Fitting a nanobody to a mixed polar and hydrophobic surface

A surface that mixes charged, polar and oily groups poses an awkward chemical problem: a binder must cover the hydrophobic parts without cutting the others off from water and leaving them unpaired. Here, arginines and glutamines lay beside leucine and phenylalanine on a bacterial alkyl hydroperoxide reductase subunit C/thiol specific antioxidant domain-containing protein. All structures and outcomes below were computed, and none was checked by experiment.

The target sequence: MIGRQRRAGPIGSTATLVASLFVMAGTWGCAHAQQGGQPGVQEDQSLPPAGYGTLRQEDVSLQLRAPSVQIQIVPLHEGVIRLLATDTYTSLHRLVESRRSEIDDAASRWGTREPRVFMVTFFGLEPEARFTPDELVIASQSRLFRPLAIIPLSPLWNNQQLNQRETARALYVFDDGIRLLDPFTVEYVTVRTTAWEQILRVLERERTSVLARASAERNP

The starting binder, a 124-residue nanobody: DVQLVESGGGLVQPGGSLRLSCAYSGSLFMILAMDWYRQAPGKERELVAGIIILTPGGADSTNYADSVKGRFTISRDSAKNTVYLQMNSLKPEDTAVYYCNALFEYGVTDYNYWGQGTQVTVSS

Structure prediction before any mutation:
Amino acid sequence: MIGRQRRAGPIGSTATLVASLFVMAGTWGCAHAQQGGQPGVQEDQSLPPAGYGTLRQEDVSLQLRAPSVQIQIVPLHEGVIRLLATDTYTSLHRLVESRRSEIDDAASRWGTREPRVFMVTFFGLEPEARFTPDELVIASQSRLFRPLAIIPLSPLWNNQQLNQRETARALYVFDDGIRLLDPFTVEYVTVRTTAWEQILRVLERERTSVLARASAERNP
Amino acid sequence: DVQLVESGGGLVQPGGSLRLSCAYSGSLFMILAMDWYRQAPGKERELVAGIIILTPGGADSTNYADSVKGRFTISRDSAKNTVYLQMNSLKPEDTAVYYCNALFEYGVTDYNYWGQGTQVTVSS
Repeated sequence: MIGRQRRAGPIGSTATLVASLFVMAGTWGCAHAQQGGQPGVQEDQSLPPAGYGTLRQEDVSLQLRAPSVQIQIVPLHEGVIRLLATDTYTSLHRLVESRRSEIDDAASRWGTREPRVFMVTFFGLEPEARFTPDELVIASQSRLFRPLAIIPLSPLWNNQQLNQRETARALYVFDDGIRLLDPFTVEYVTVRTTAWEQILRVLERERTSVLARASAERNP
Repeated sequence: DVQLVESGGGLVQPGGSLRLSCAYSGSLFMILAMDWYRQAPGKERELVAGIIILTPGGADSTNYADSVKGRFTISRDSAKNTVYLQMNSLKPEDTAVYYCNALFEYGVTDYNYWGQGTQVTVSS
């Protein structure tokens, strides 16, 4: 019933909206190609400059608390890590580059051009804490994403067991369907976090400050 | 580089209280946990209390050895980069050198940094 009223009201009373939507979608969609169709051509121009960030790794980290492990998830996309303090950025950037061939191989196998890479750390909260690497998944845009590949960074990752205060770390490679500029949910077995929504506001503020700092250095 | 400085140790009578402090400084690395350990003469170093720093969402995650539960409280002041151990109802068995430990992440490597230790002596 509401759908019939909406169809008649919006479409009928706003013929300019329907015509504007078709005209704007056809014309304005093409006119906004740098946003919708060609962000890759201008990605470097849209990225914040490296070397001007002040954030700590914890400011961009997601956390999950399961009964026996705590999990940290850090997006390693350049649009995020360039907002970190320089030494932290450099460390994470070099980490990604040192595994670039493994990341690219995984992306190629699954037909993904710009994979979303995350550093995931499991932290043991008790003796003999077990963890299940492939139970960490991401919900974005009403789709569920499983890792395309998991690249271990810790020698004992495959043991899937930690003592208290031990860590195990890996790079998780996901499909480029995950939209880092929108809220997403990280889930592990039965626990989940939506804290990325709050982190996005921190990133937006720091991005503005980074651009201002870079501009001030060019034009003292 | 990370530096840890403990303070607050001393001599106290049984039933008394002390507050230990551990101030840390260094780069903007990820601090994963801050812990208090103790070592009495002739014994192995043991965990006394710990706090997990990786709990964005407001709630600190703390844990205690059974021998100190209800008597000791760990807390932190993130603005001062300091972790505290409030020790109440002290017993002679609490006599030990107390050490602060920071577990932090740099790149893909985790590091444990230890303070120099502070002596706590509980005797009449």

Numbering runs sequentially along each chain, without an antibody scheme. The nanobody met the target mainly through its binding loops, CDR1, CDR2 and CDR3. A script chose substitutions in the binder, and each variant was compared with the parent sequence, meaning the best design up to that point.

1. Met30Ile changed a CDR1 residue that rested against the target's Glu58 and Gln72. The takeaway was that predicted binding deteriorated. The variant could not be placed reliably on the target, so its contacts were unknown. Isoleucine branches close to the backbone and may have lacked methionine's flexible reach.

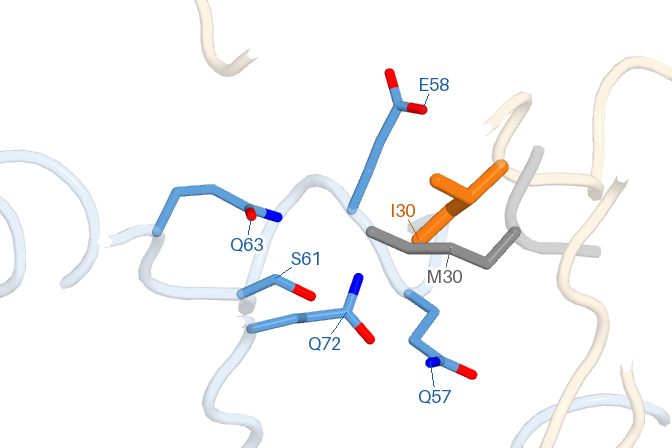
Met30Ile near the target's Glu58 and Gln72, with the old side chain in gray, the new one in orange and target residues in blue. Dashes in these pictures mark polar contacts in a single prediction; the text follows the consensus of the predictions, so the two can differ.

2. Gly107Tyr put an aromatic ring in CDR3, where glycine had only grazed the target's Ser91, Met119 and Arg169. Binding dropped, per the model, and no dependable binding geometry emerged. The ring may have needed more room than the site offered.

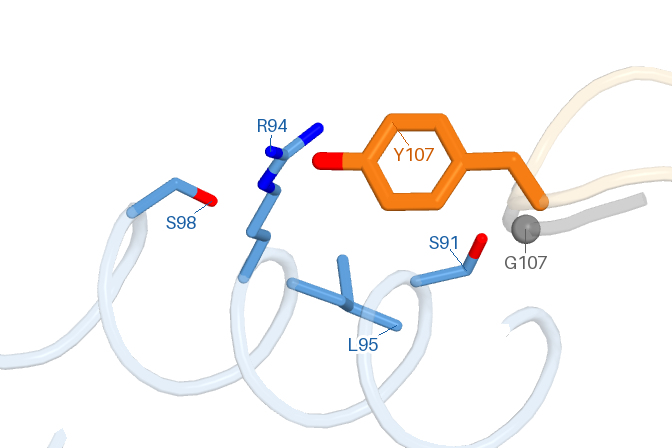
Gly107Tyr with the target's Ser91, Arg94, Leu95 and Ser98.

3. Gly107Glu gave the same lightly touching glycine a negative charge, within range of the target's Arg169. For this variant, predicted affinity declined, and the placement was again uncertain. Similar results from such different side chains suggested that the loop needed glycine's small size or backbone freedom.

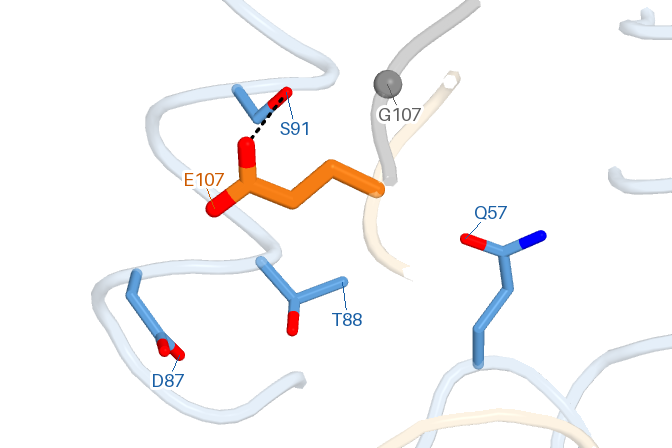
Gly107Glu with the target's Gln57, Asp87, Thr88 and Ser91.

4. Leu32Met altered a CDR1 residue lying against the target's Phe123. With it, the binder was expected to bind about as tightly, and the parent sequence stayed. Methionine kept the Phe123 contact, but the binder shifted: its Gly107 backbone gained a hydrogen bond to the target's Gln57, while its Leu28 left Ala85 and its Met30 left Gln72. These changes may have cancelled out.

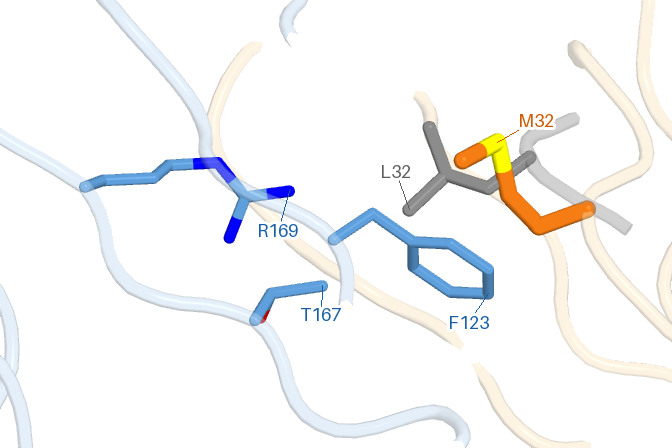
Leu32Met with the target's Phe123, Thr167 and Arg169.

5. Val108Ala trimmed a CDR3 residue that touched the target's Leu95 and hydrogen-bonded through its backbone to Arg169. This form was predicted to grip the target far more tightly and became the parent sequence. Alanine gave up Leu95 but kept the backbone bond, and the binder's neighboring Gly107 gained one to the target's Gln57. Less bulk probably let the loop settle closer.

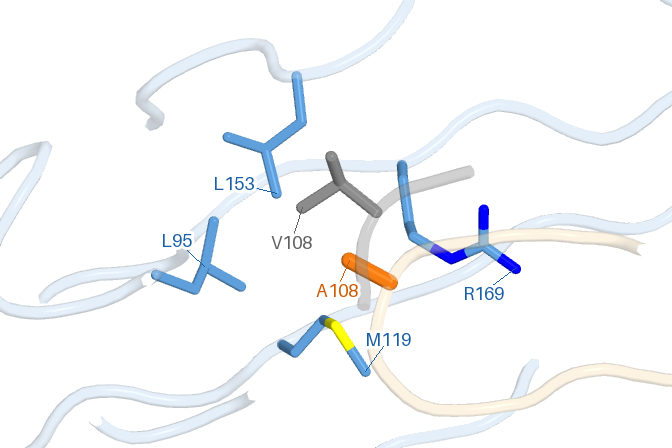
Val108Ala with the target's Leu95, Met119, Leu153 and Arg169.

6. Pro56Asn replaced a CDR2 proline that sat against the target's Gln63, Leu64 and Arg65. Here the computed verdict was improved binding, and the substitution was carried forward. Asparagine hydrogen-bonded to the backbone of the target's Ser61. The binder's Ile53 also gained a bond to Gln70, and its Thr55 bonded to Gln63, although its Met30 left Gln57. Removing proline's rigid ring plausibly let CDR2 line up with this polar strand.

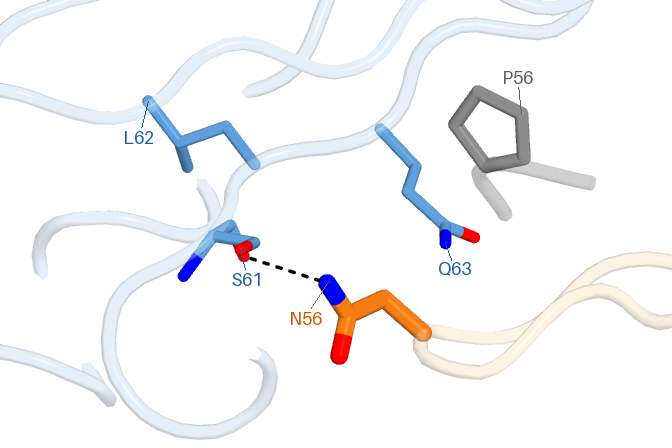
Pro56Asn with the target's Ser61, Leu62 and Gln63, the old binder laid onto the new pose.

7. Gly107Leu returned to the CDR3 glycine, whose backbone now bonded to the target's Gln57. Binding fell sharply, per the model, with no trustworthy fit to inspect. A hydrophobic side chain thus fared poorly too, strengthening the inference that this position had little room for any.

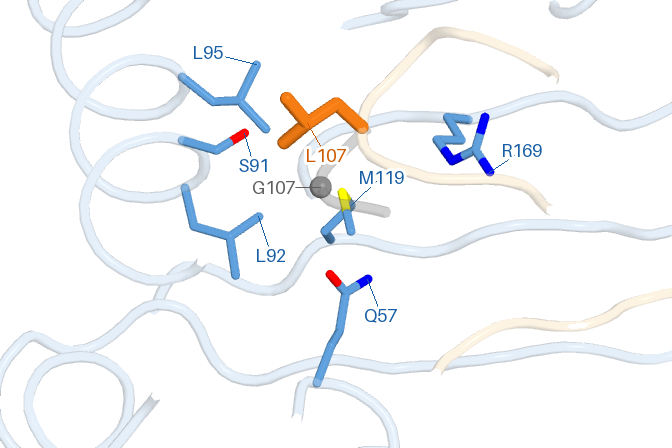
Gly107Leu laid onto the earlier design's pose, with the target's Gln57, Ser91, Leu95 and Arg169.

8. Glu105Leu removed a CDR3 carboxylate that hydrogen-bonded to the target's Gln57 and formed a salt bridge with Arg169. The variant's predicted affinity held roughly steady, and glutamate was retained. Leucine merely brushed Gln57, Gln72 and Arg169. At this stage, glutamate's bonds may have only just repaid the cost of taking its charge out of water.

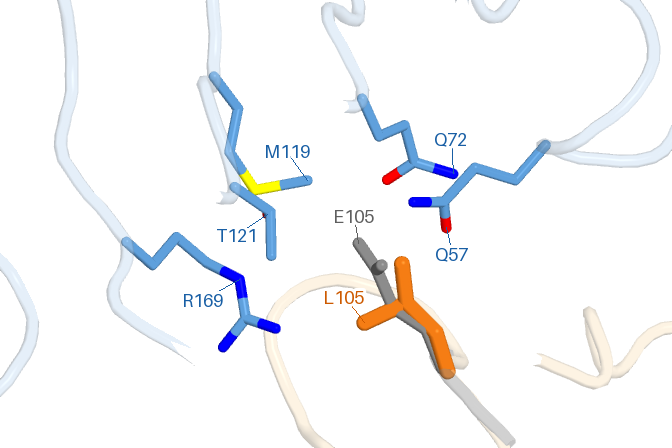
Glu105Leu with the target's Gln57, Gln72 and Arg169.

9. Asp35Gly deleted the CDR1 side chain that formed a salt bridge with the target's Arg165. The binder was then expected to bind much less tightly. Glycine hardly reached the arginine, which instead bonded to the binder's Met34 backbone and Asn101. The binder's Ile52 lost contact with Arg165, and its Ile53 and Tyr106 lost bonds to Gln70 and Thr88, respectively. Neutral partners apparently could not replace the charge pair.

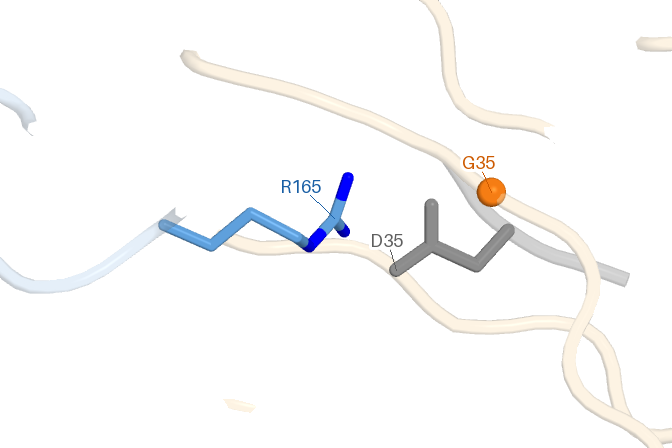
Asp35Gly with the target's Arg165.

10. Gly50Arg added a long, positive side chain in CDR2, where glycine had skimmed the target's Arg165. This form gripped about as tightly in the prediction and was not adopted. The new arginine lay against the target's Gln164 and Arg165, hydrogen-bonding to the former, while the binder's Thr55 lost its backbone bond to Gln63. Repulsion between the arginines may have helped offset the added contact.

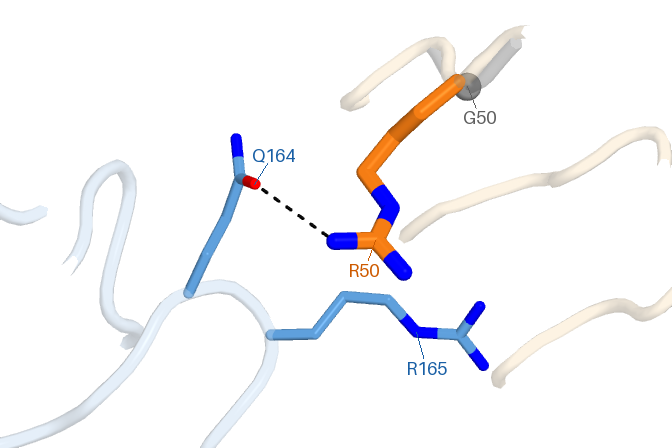
Gly50Arg with the target's Gln164 and Arg165.

11. Leu32Val shortened the CDR1 leucine, by now only in faint contact with the target's Gln72, Phe123 and Thr167. The upshot was weaker predicted binding. Valine nestled against Phe123, but the binder's Ile53 lost its bond to Gln70, and its Glu105 traded Gln57 for Gln72. Bringing a shorter side chain up to the ring may have pulled the other loops out of line.

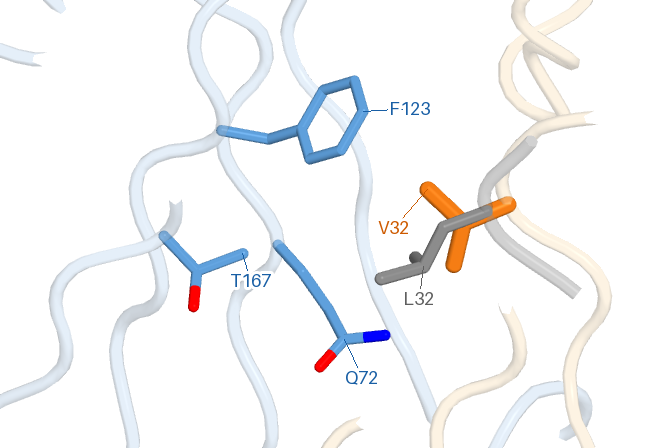
Leu32Val with the target's Gln72, Phe123 and Thr167.

12. Ile52Phe enlarged a CDR2 residue that touched the target's Phe123, Leu125 and Arg165. Binding rose, per the model, making this the new parent sequence. Phenylalanine kept those contacts, reached Gln164 and formed a backbone hydrogen bond to Arg65. The binder's Met30 also met the target's Ser61, and its Glu105 bonded to Gln72. A broad ring likely covered this partly hydrophobic patch more fully.

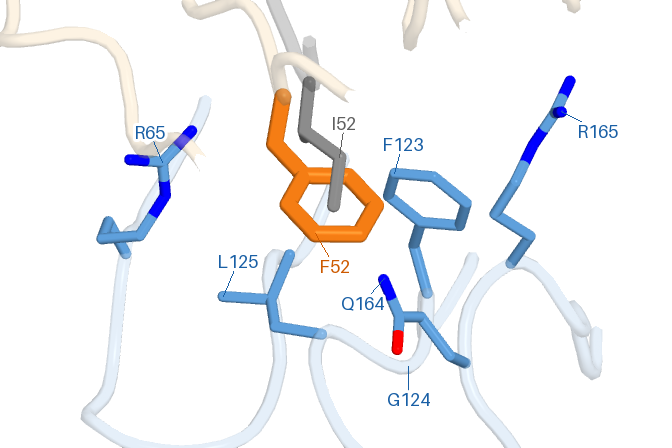
Ile52Phe with the target's Arg65, Phe123, Leu125, Gln164 and Arg165.

13. Gly58Asn changed a CDR2 glycine with no persistent target contact. For this variant, computed affinity declined steeply. Asparagine found no lasting partner either. The binder's Ser61 gained a bond to the target's Arg65, but its Phe52 and Ala59 lost their backbone bonds to that residue, and its Glu105 lost Gln72. The effect seemed indirect, perhaps through a loop shape that depended on glycine.

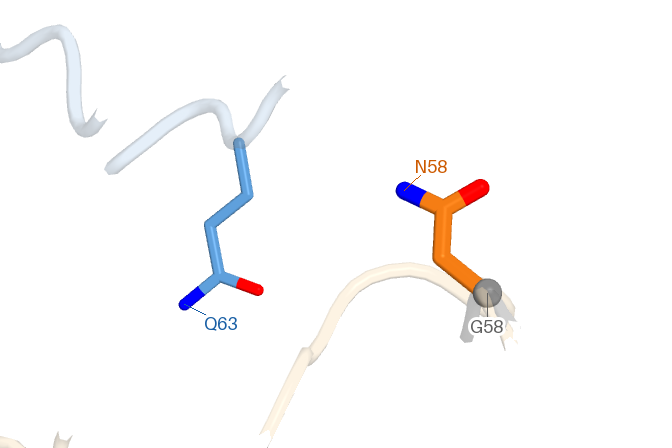
Gly58Asn with the target's Gln63.

14. Leu32Arg introduced a charge where the CDR1 leucine now leaned on the target's Gln72 and Phe123. With it, the binder was expected to hold on far less tightly. Arginine retained only Phe123, and the binder's Phe52 and Asn56 lost backbone bonds to Arg65 and Gln63, respectively. Taken with methionine and valine, this suggested a preference for an uncharged side chain of about leucine's length.

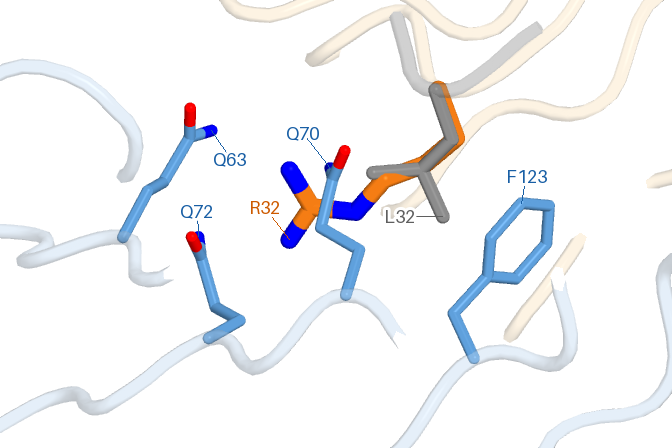
Leu32Arg with the target's Gln63, Gln70, Gln72 and Phe123.

15. Thr55Arg replaced a CDR2 threonine that touched the target's Glu58 and hydrogen-bonded to Gln63 through both side chain and backbone. This form had a weaker predicted grip. Arginine made a salt bridge with Glu58 but approached the target's positive Arg56. The side-chain bond to Gln63 disappeared, as did the backbone bond from the binder's Asn56. The new charge pair apparently did not cover those costs.

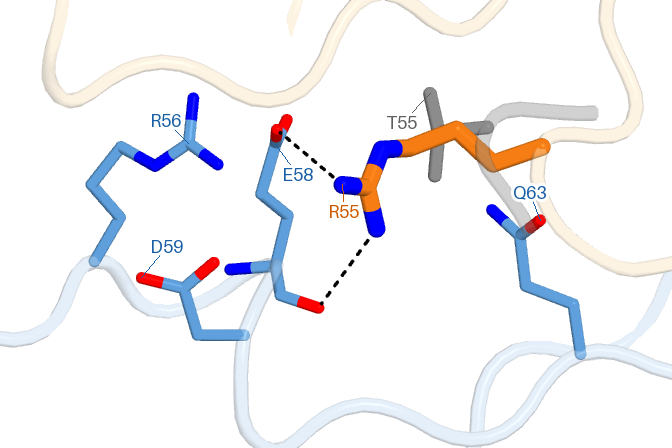
Thr55Arg with the target's Arg56, Glu58, Asp59 and Gln63.

16. Glu105Leu came up again, with the glutamate now bonding to the target's Gln72 as well as Gln57 and Arg169. This time, modelled binding deteriorated. Leucine made only glancing contact with those residues and Thr121. The glutamate had probably become more valuable once Ile52Phe brought Gln72 into its network, a reminder that a substitution's effect depends on its background.

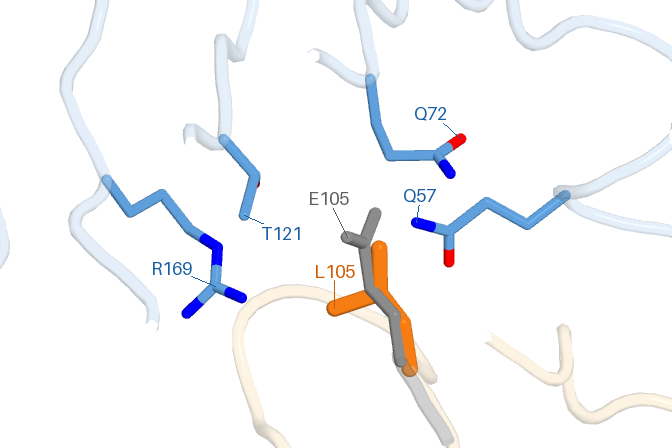
Glu105Leu with the target's Gln57, Gln72, Thr121 and Arg169, the old binder laid onto the new pose.

17. Met30Ser shrank the CDR1 residue spanning the target's Glu58, Ser61 and Gln72. Binding dropped substantially, per the model. Serine hydrogen-bonded to the Glu58 backbone but lost methionine's wider contact. Although the binder's Tyr106 reached Asp87 and its Ala108 reached Leu95, its Phe52 and Glu105 lost their bonds to Arg65 and Gln72, respectively. Like isoleucine, serine was probably too short.

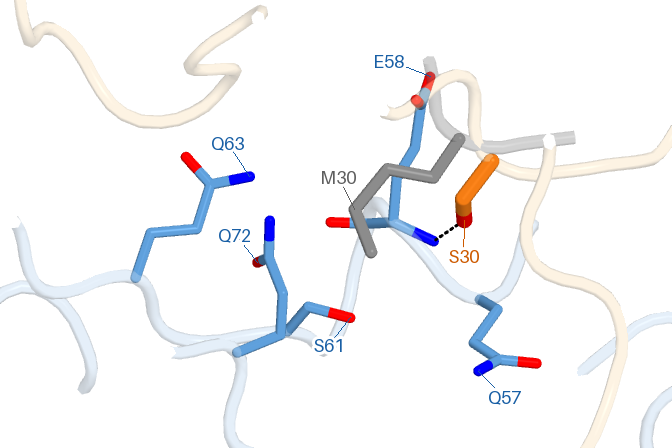
Met30Ser with the target's Glu58, Ser61 and Gln72.

The best design overall combined Val108Ala, Pro56Asn and Ile52Phe. It was predicted to bind far better than the starting nanobody, with a confidently modelled interface.

Its sequence: DVQLVESGGGLVQPGGSLRLSCAYSGSLFMILAMDWYRQAPGKERELVAGIFILTNGGADSTNYADSVKGRFTISRDSAKNTVYLQMNSLKPEDTAVYYCNALFEYGATDYNYWGQGTQVTVSS

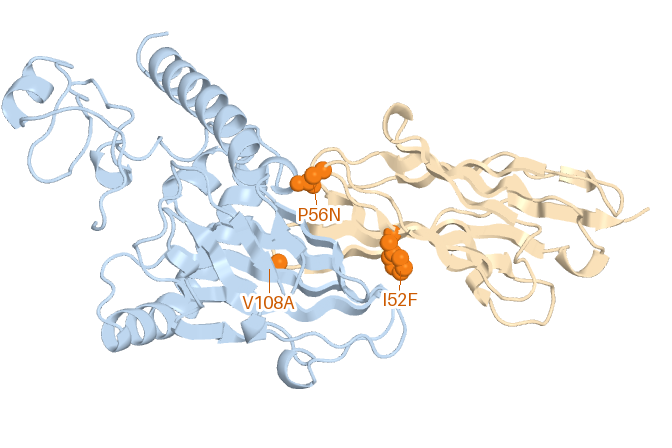
The final complex, with the target in pale blue, the binder in pale orange and the side chains that differ from the start as orange spheres.

For this target, the predictions favored a hydrophobic center surrounded by well-matched polar groups. The target's Phe123 was covered by the binder's Leu32, Phe52 and Leu103, with an aromatic ring preferred at 52 and a medium-length hydrophobe at 32. Long, flexible Met30 suited the surface around the target's Glu58 and Gln72. Acidic residues met the target's arginines: Asp35 paired with Arg165, while Glu105 and Asp110 paired with Arg169, though Asp110 was never varied. Compact polar residues at binder positions 55 and 56 suited the target's Ser61 and Gln63.

The predictions also favored keeping the binder small where its backbone approached the target or shaped a loop, with glycine at 58 and 107 and alanine at 108. They argued against shortening Met30 or Leu32, removing the acid at 35 or, in the final background, at 105, and placing arginine at 32 or 55.